# A minibinder against the thioredoxin domain of peroxiredoxin Bcp1

The binder covered an exposed strand near the end of the target chain, the face of a neighbouring helix and a loop near the start of the chain. This surface belongs to the thioredoxin domain of Bcp1, a peroxiredoxin from *Schizosaccharomyces pombe*. All structures and binding effects described here were computed predictions, not measurements.

Target sequence: IQVGDVIPDITLPDEDGTSIRLRDITANKGLVIFAYPKASTPGCTKQGCGFRDNYPKIQASDYEVLGLSFDTSKAQKAFKDKQNFPYHLLSDPKGELIKKLGAEKPGGGKLFRSHWIFEKGTG

Starting binder, 67 residues: QEFIIPIYSATSIEAYRTPNGNLKIILRDADGEIENIVIFPKNLEVESIKIEREGDFQYAIVRYRRQ

A model of the two together, with the target as the first chain:
Amino acid sequence: IQVGDVIPDITLPDEDGTSIRLRDITANKGLVIFAYPKASTPGCTKQGCGFRDNYPKIQASDYEVLGLSFDTSKAQKAFKDKQNFPYHLLSDPKGELIKKLGAEKPGGGKLFRSHWIFEKGTG
Amino acid sequence: QEFIIPIYSATSIEAYRTPNGNLKIILRDADGEIENIVIFPKNLEVESIKIEREGDFQYAIVRYRRQ
Repeated sequence: IQVGDVIPDITLPDEDGTSIRLRDITANKGLVIFAYPKASTPGCTKQGCGFRDNYPKIQASDYEVLGLSFDTSKAQKAFKDKQNFPYHLLSDPKGELIKKLGAEKPGGGKLFRSHWIFEKGTG
Repeated sequence: QEFIIPIYSATSIEAYRTPNGNLKIILRDADGEIENIVIFPKNLEVESIKIEREGDFQYAIVRYRRQ
């Protein structure tokens, strides 16, 4: 996807290993995906905490929030539990979604911190 | 309406339309390095983008309306 009109039809595990299909979410709600370079680092923690603190307002606007990084489900779980994030964190070690969104840096293996907003029904 | 995006150390904003009609917002730090990218869907008409600071926190505030 080049800066998506349409969210890619990708399924990834969350922090518990539960499969999350993105289009199942966008069929019913808008979706904010925030991508971060690495779980449990200071910048990524500020980013995630900002969404945690504003989550009720985001939900009131009929949007869901998902975090996204190359981290494993285990690392995402540790991040979510320590910071009390009320939303799920997707594990994308192979960069399937990260690459399709265009968030991967040249050379691979790293990503730009980014935010991707999708409207309801874009799947 | 406003979308409030927590950011880290951005000092400049540039924005352009993608081929698909979405708005790509690039936030750079003082060294010119990309600090954040925001992709805003084309059905939300962006009216303004600004960086605001409140203490130690920094935010990109995107004002928009639905088309």

In the starting model, binder strand 4 ran alongside the target strand, with I37 and I39 hydrogen-bonding backbone to backbone with target R113, H115 and I117. On binder strand 1, F3 rested against target V32 and I117, while P6 met the helix at Q47, G50 and F51. Binder K42 and R66 formed salt bridges with target D5 and E119, respectively.

Each round mutated the best binder so far, called the parent, and was compared with it.

## Round 1: I5F

I5F left predicted affinity about the same. Binder I5 had touched target H115, and the larger phenylalanine reached I117 as well. However, binder Y8 lost target K46 and binder N20 lost target D5, which may have offset the gain. The starting design remained the parent.

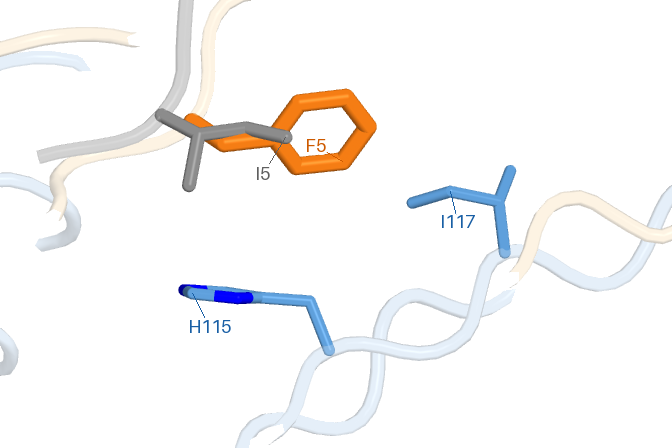
Binder mutation I5F beside target H115 and I117, with the old side chain gray, the new one orange and target residues blue. Each close-up shows one of several predicted models, with close polar atoms joined by dashes; the text goes by what most predictions agree on, which may be fewer bonds.

## Round 2: I34V, I37V, I39V, R66E

With I34V, I37V, I39V and R66E, computed binding went down sharply, and no reliable pose emerged. The valines shortened side chains that had covered target F112, S114, V3 and W116. R66E put a negative charge where arginine had paired with target E119. Poorer packing and charge repulsion were both plausible causes, but could not be separated.

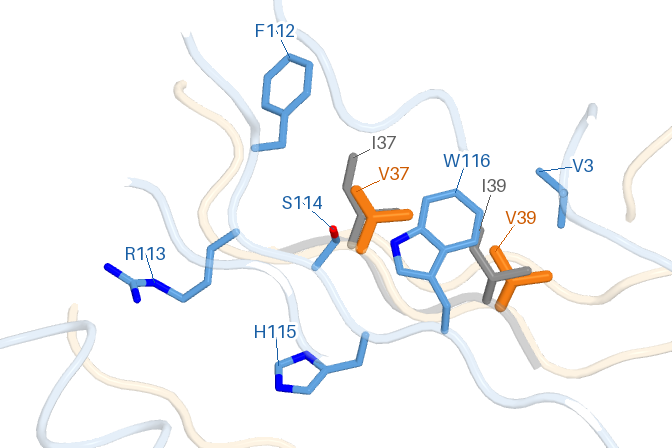
I39V and I37V laid onto the parent's pose, with target V3, F112, R113, S114, H115 and W116.

## Round 3: F3Y, N36S, I39V, P41L

The set F3Y, N36S, I39V and P41L was predicted to weaken binding greatly, and the variant could not be placed with confidence. F3Y added a hydroxyl near nonpolar target V32 and I117, while N36S shortened a hydrogen-bond partner of target H115. The other mutations altered residues lying against target W116 and I117. Any of them could have contributed.

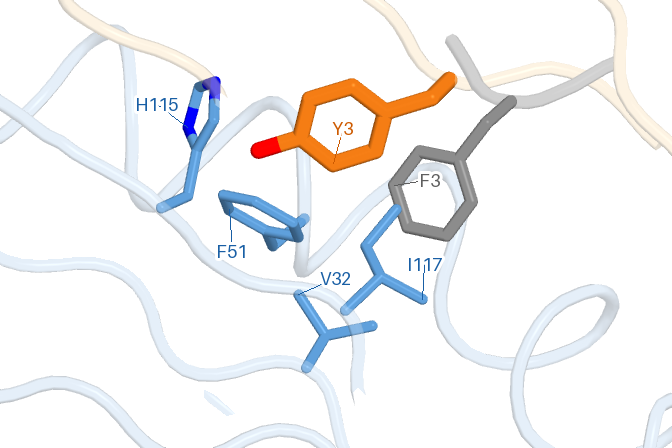
F3Y with target V32, F51, H115 and I117.

## Round 4: I34F, E35L, N36Y, F40M

Predicted affinity decreased with I34F, E35L, N36Y and F40M, and the pose was uncertain. In the parent, this stretch had followed the target strand from F112 to I117. Tyrosine replaced the small amide that hydrogen-bonded to target H115, and leucine removed a negative charge near target R113. The added bulk may have fitted poorly, though no mutation was isolated.

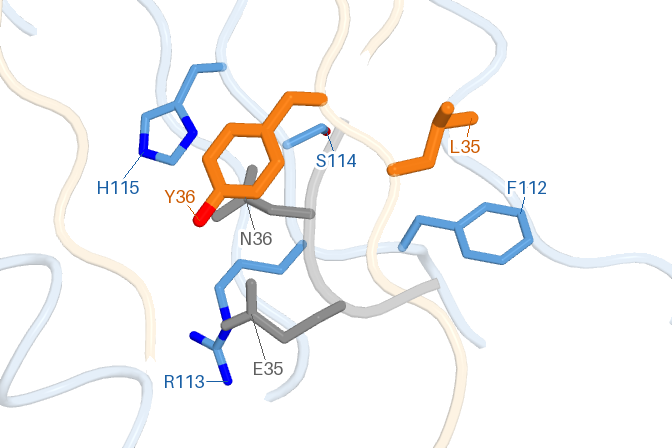
N36Y and E35L laid onto the parent's pose, with target F112, R113, S114 and H115.

## Round 5: V38I, N43T, L44I, F57M

The variant carrying V38I, N43T, L44I and F57M was expected to be a stronger binder, and it became the parent. Binder I38 kept target H115 and I44 kept target E119, which T43 only grazed. On strand 6, M57 reached target K46, where phenylalanine had found no lasting partner, and binder R66 gained target S61 and Y63.

The hydrogen bond from binder N22 to target G4 was lost, as was the contact of binder P41 with E119. Better packing may have outweighed these losses, but the credit belonged to the set as a whole.

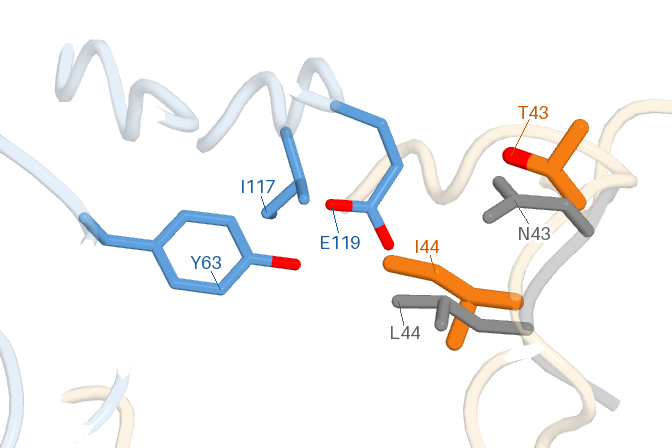
L44I and N43T with target Y63, I117 and E119.

## Round 6: I37Q

I37Q made computed binding go down. Glutamine kept the backbone pairing with target R113 and H115 and added a hydrogen bond to S114. It gave up the isoleucine's contact with target F112, however, and binder F3 lost target V32. Nonpolar contact with the F112 ring was probably worth more than the new polar bond.

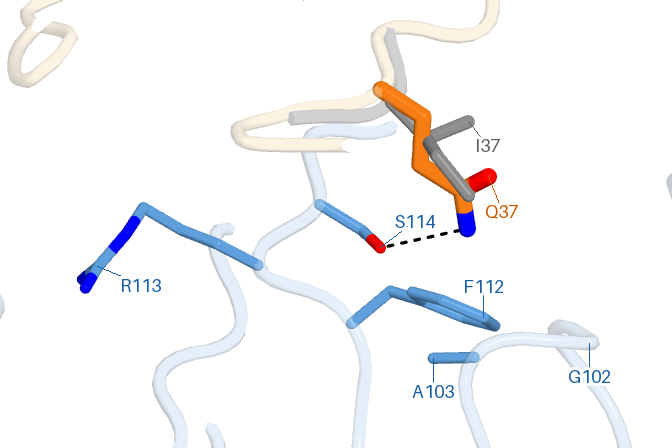
I37Q with target G102, A103, F112, R113 and S114.

## Round 7: M57V

M57V made no appreciable difference to predicted affinity, and the parent kept methionine. The shorter valine no longer reached target K46. That contact therefore seemed dispensable, and was unlikely to explain round 5 by itself.

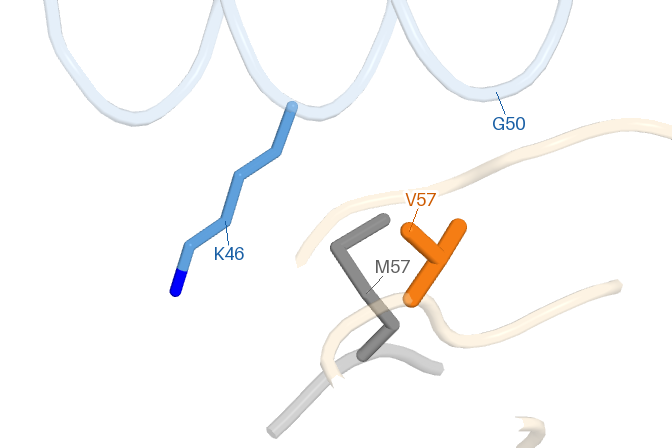
M57V with target K46 and G50.

## Round 8: I5Q, N22G, N36F, K42Q

Combining I5Q, N22G, N36F and K42Q gave a large decrease in predicted affinity and no trustworthy pose. Binder N22 and K42 had little contact to lose in this parent. I5Q made a nonpolar neighbour of target H115 polar, and N36F removed a hydrogen bond to the same histidine. Disruption around H115 was thus a reasonable but unproven explanation.

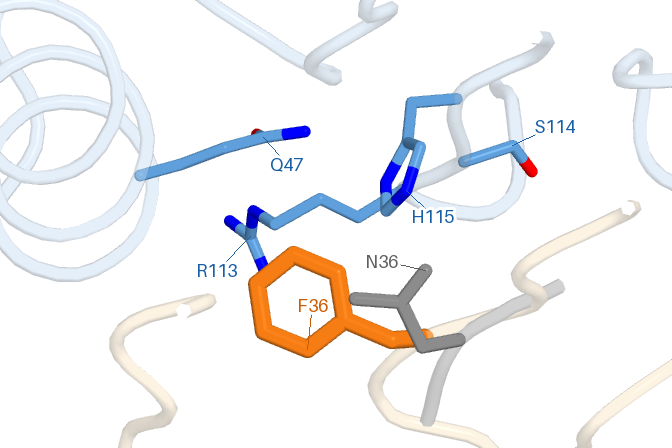
N36F with target Q47, R113, S114 and H115.

## Round 9: E35H

E35H was predicted to weaken binding. Both side chains only brushed target R113, and binder I37 even gained a contact with target S114, so the contacts did not explain the result. Glutamate may have helped through attraction to the arginine, which a mostly neutral histidine would not supply.

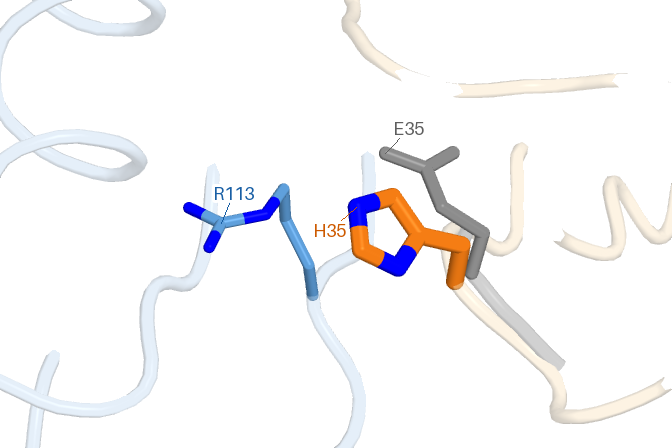
E35H with target R113.

## Round 10: F40Y

With F40Y alone, computed binding went down steeply and the binder had no dependable placement. Binder F40, on strand 4, had rested against target I117. Tyrosine adds only a hydroxyl, so the site probably lacked either room for that group or a partner to hydrogen-bond with it.

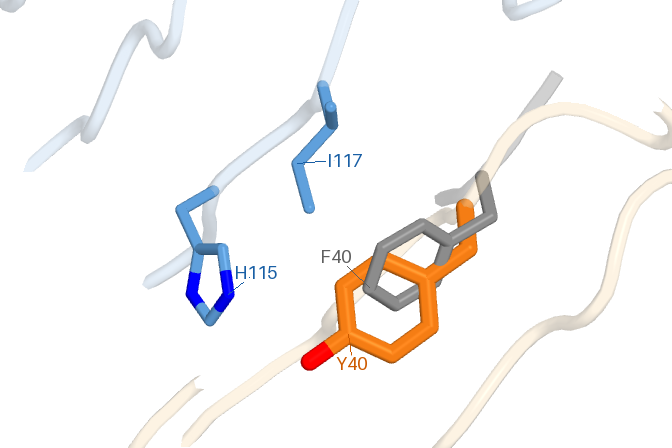
F40Y with target H115 and I117.

## Round 11: F3Y, I5V, N22S, M57R

F3Y, I5V, N22S and M57R together were expected to give a much weaker binder, with an unresolved pose. Binder F3 had sat among target V32, Y63 and I117, where a hydroxyl might be unwelcome. I5V trimmed a side chain next to target H115, and M57R brought positive charge toward target K46. F3Y had also featured in round 3, making it a suspect without isolating it.

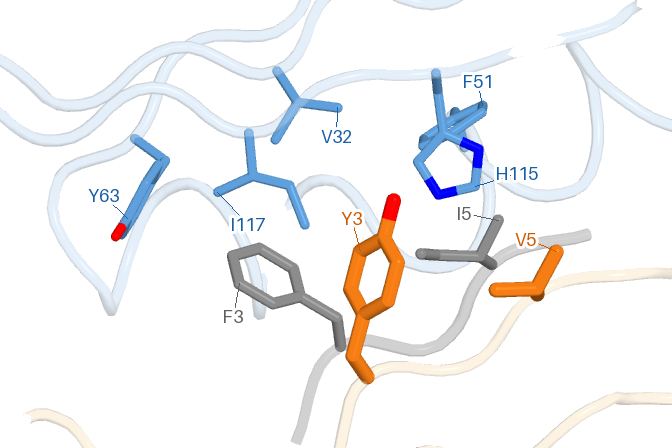
F3Y and I5V with target V32, F51, Y63, H115 and I117.

## Round 12: D56W

Predicted affinity decreased with D56W. In this binder loop, aspartate had only skirted target K46, and the much larger tryptophan did no more. The contacts offered no explanation, though losing a negative charge near the lysine or disturbing the loop could have mattered.

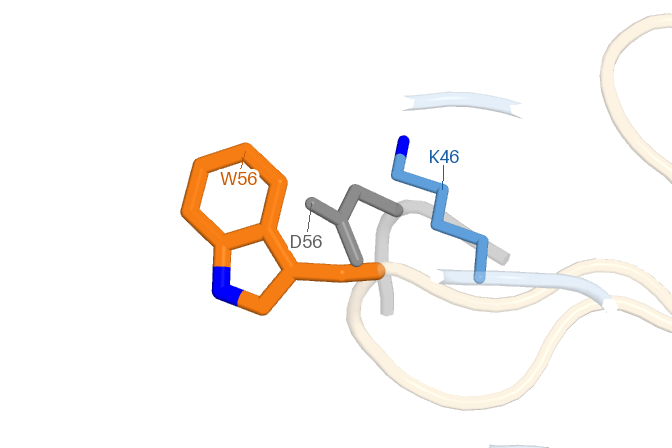
D56W with target K46.

## Round 13: I4P

I4P was predicted to strengthen binding and was carried into the parent. Proline touched target N54 just as isoleucine had, and the gains came elsewhere. Binder F3 reached target I58, binder Y59 met target G50, and binder N22 recovered its hydrogen bond to the target G4 backbone. Proline restricts the backbone, and may have held strand 1 in a shape that suited the target helix.

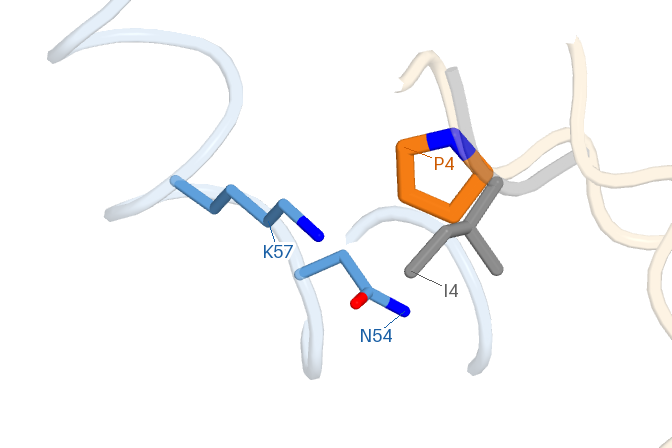
I4P with target N54 and K57.

## Round 14: F3S

F3S caused a large fall in computed binding. Phenylalanine had contacted target V32, I58, Y63 and I117, and serine held none of them. Binder P4 and Y59 also lost their contacts with the target helix. A new salt bridge from binder E35 to target R113 and a hydrogen bond from binder R66 to target Y63 did not compensate. The ring appeared to anchor this side of the interface.

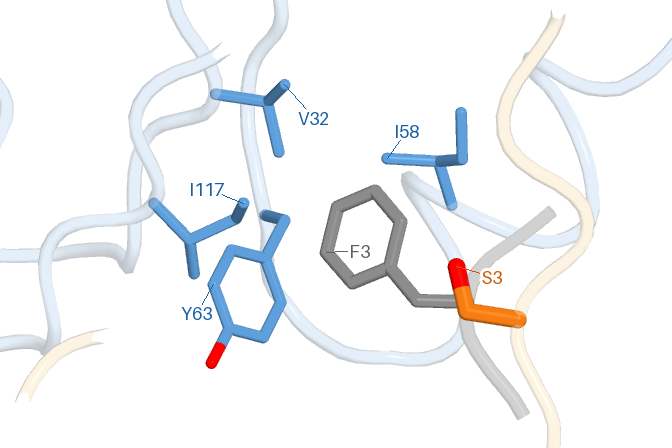
F3S with target V32, I58, Y63 and I117.

## Round 15: N22M

With N22M, predicted affinity was essentially unchanged, so the parent stayed as it was. On binder strand 3, the hydrogen bond to the target G4 backbone gave way to methionine lying across G4 and D5. The two ways of meeting this loop seemed roughly equivalent.

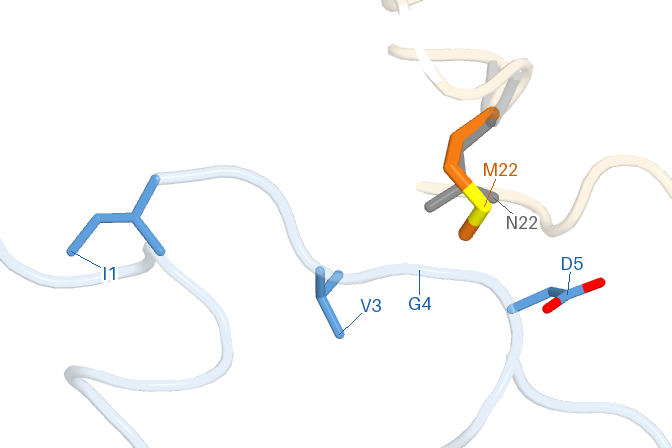
N22M with target I1, V3, G4 and D5.

## Round 16: I5F, N22M, V46A

When I5F, N22M and V46A were combined, predicted affinity increased, and all three entered the parent. Binder F5 spanned target H115 and I117, and M22 covered target G4 and D5. Binder F3 traded target Y63 and I117 for F51, while K42 and R66 gained hydrogen bonds to target D5 and Y63, respectively. Binder I44 lost its hold on target E119.

Position 46 made no persistent target contact with either side chain. I5F and N22M had each been neutral alone on earlier parents, so the gain could have come from their combination, the changed background or an indirect effect of V46A.

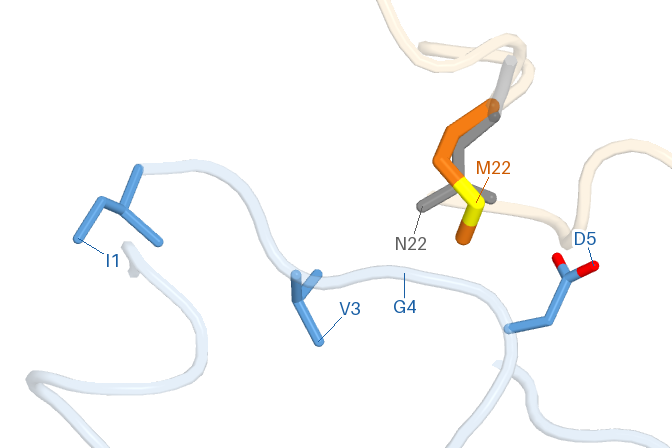
N22M with target I1, V3, G4 and D5.

## Round 17: R66A

The R66A variant was expected to be a weaker binder. Arginine on strand 6 had formed a salt bridge with target E119 and a hydrogen bond with Y63, and alanine reached neither. This edge of the site apparently benefited from a long, positively charged side chain.

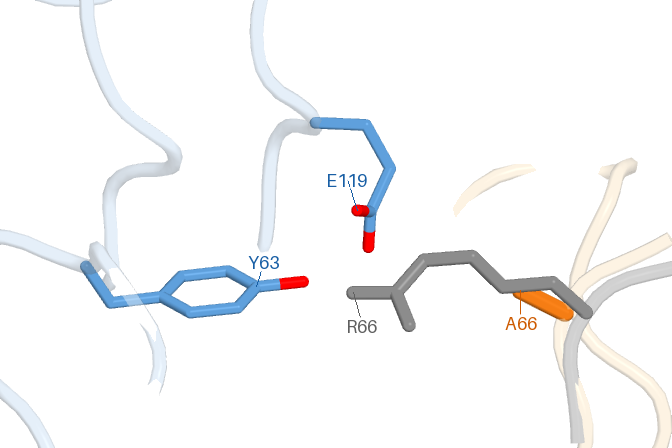
R66A with target Y63 and E119.

## Round 18: F3S, F5I, P6F, N36E

F3S, F5I, P6F and N36E sent computed binding far down, leaving no credible pose. F3S had been very costly alone, and F5I restored the starting residue. P6F put a large ring where proline had fitted against target Q47, G50 and F51, while N36E altered the hydrogen-bond partner of target H115. Their separate costs remained unknown.

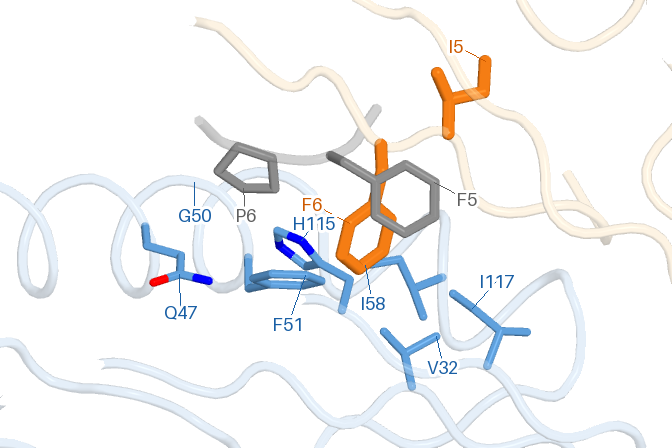
P6F and F5I laid onto the parent's pose, with target V32, Q47, G50, F51, I58, H115 and I117.

## Round 19: Y8D, E35A, P41E, I44V

Y8D, E35A, P41E and I44V were predicted to weaken binding greatly. Binder E41 extended the backbone pairing with target I117, touched F118 and hydrogen-bonded to E119 and T122. But Y8D gave up the ring's contacts with target G43 and K46, and E35A removed a salt bridge that the parent now made with target R113. V44 lost a faint contact with target E119, and binder M22 and K42 let go of target D5. These scattered losses probably outweighed the new bonds.

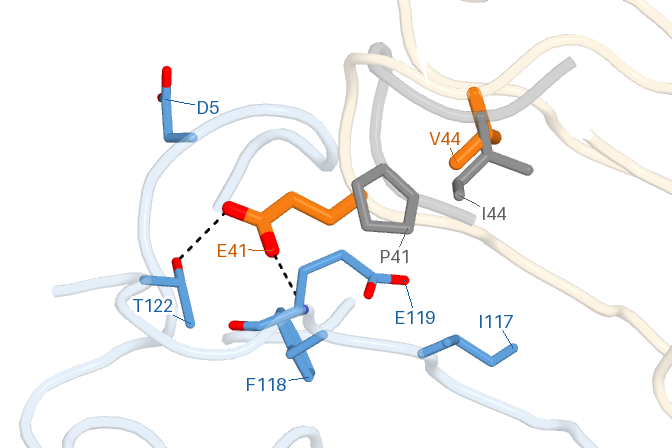
P41E and I44V with target D5, I117, F118, E119 and T122.

## What the target wanted from a binder

The best design came from round 16 and carried I4P, I5F, N22M, V38I, N43T, L44I, V46A and F57M. It had a confidently modelled interface and was expected to be a far stronger binder than the start.

Final binder: QEFPFPIYSATSIEAYRTPNGMLKIILRDADGEIENIIIFPKTIEAESIKIEREGDMQYAIVRYRRQ

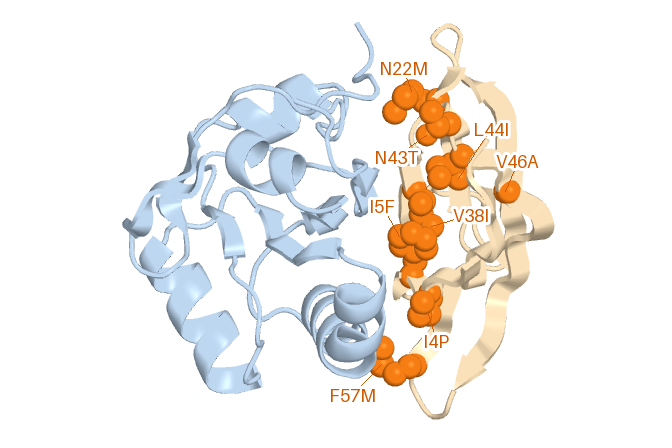
The whole final complex, with the target pale blue, the binder pale orange and side chains that differ from the start as orange spheres.

The predictions favored a binder strand paired through positions 37 and 39 with target R113, H115 and I117, supported by nonpolar side chains. The clearest preferences were phenylalanine at binder position 3 against target V32, F51 and I58, phenylalanine at 40 against target I117, and isoleucine at 37 against target F112. Proline at 4 was favored beside the target helix.

Around that core, the models preferred arginine at binder position 66 for target E119 and Y63, glutamate at 35 near target R113, and aspartate over tryptophan at 56. Binder P6, Y8, N36 and I39 also belonged to the interface, but were only ever mutated in groups, so the case for keeping them was less direct. Positions 5, 22 and 57 each tolerated an alternative.

The changes to avoid, by these predictions, were shrinking the ring at binder position 3, adding a hydroxyl at 40, removing the charges at 35 and 66, and trading nonpolar contact at 37 for an extra hydrogen bond.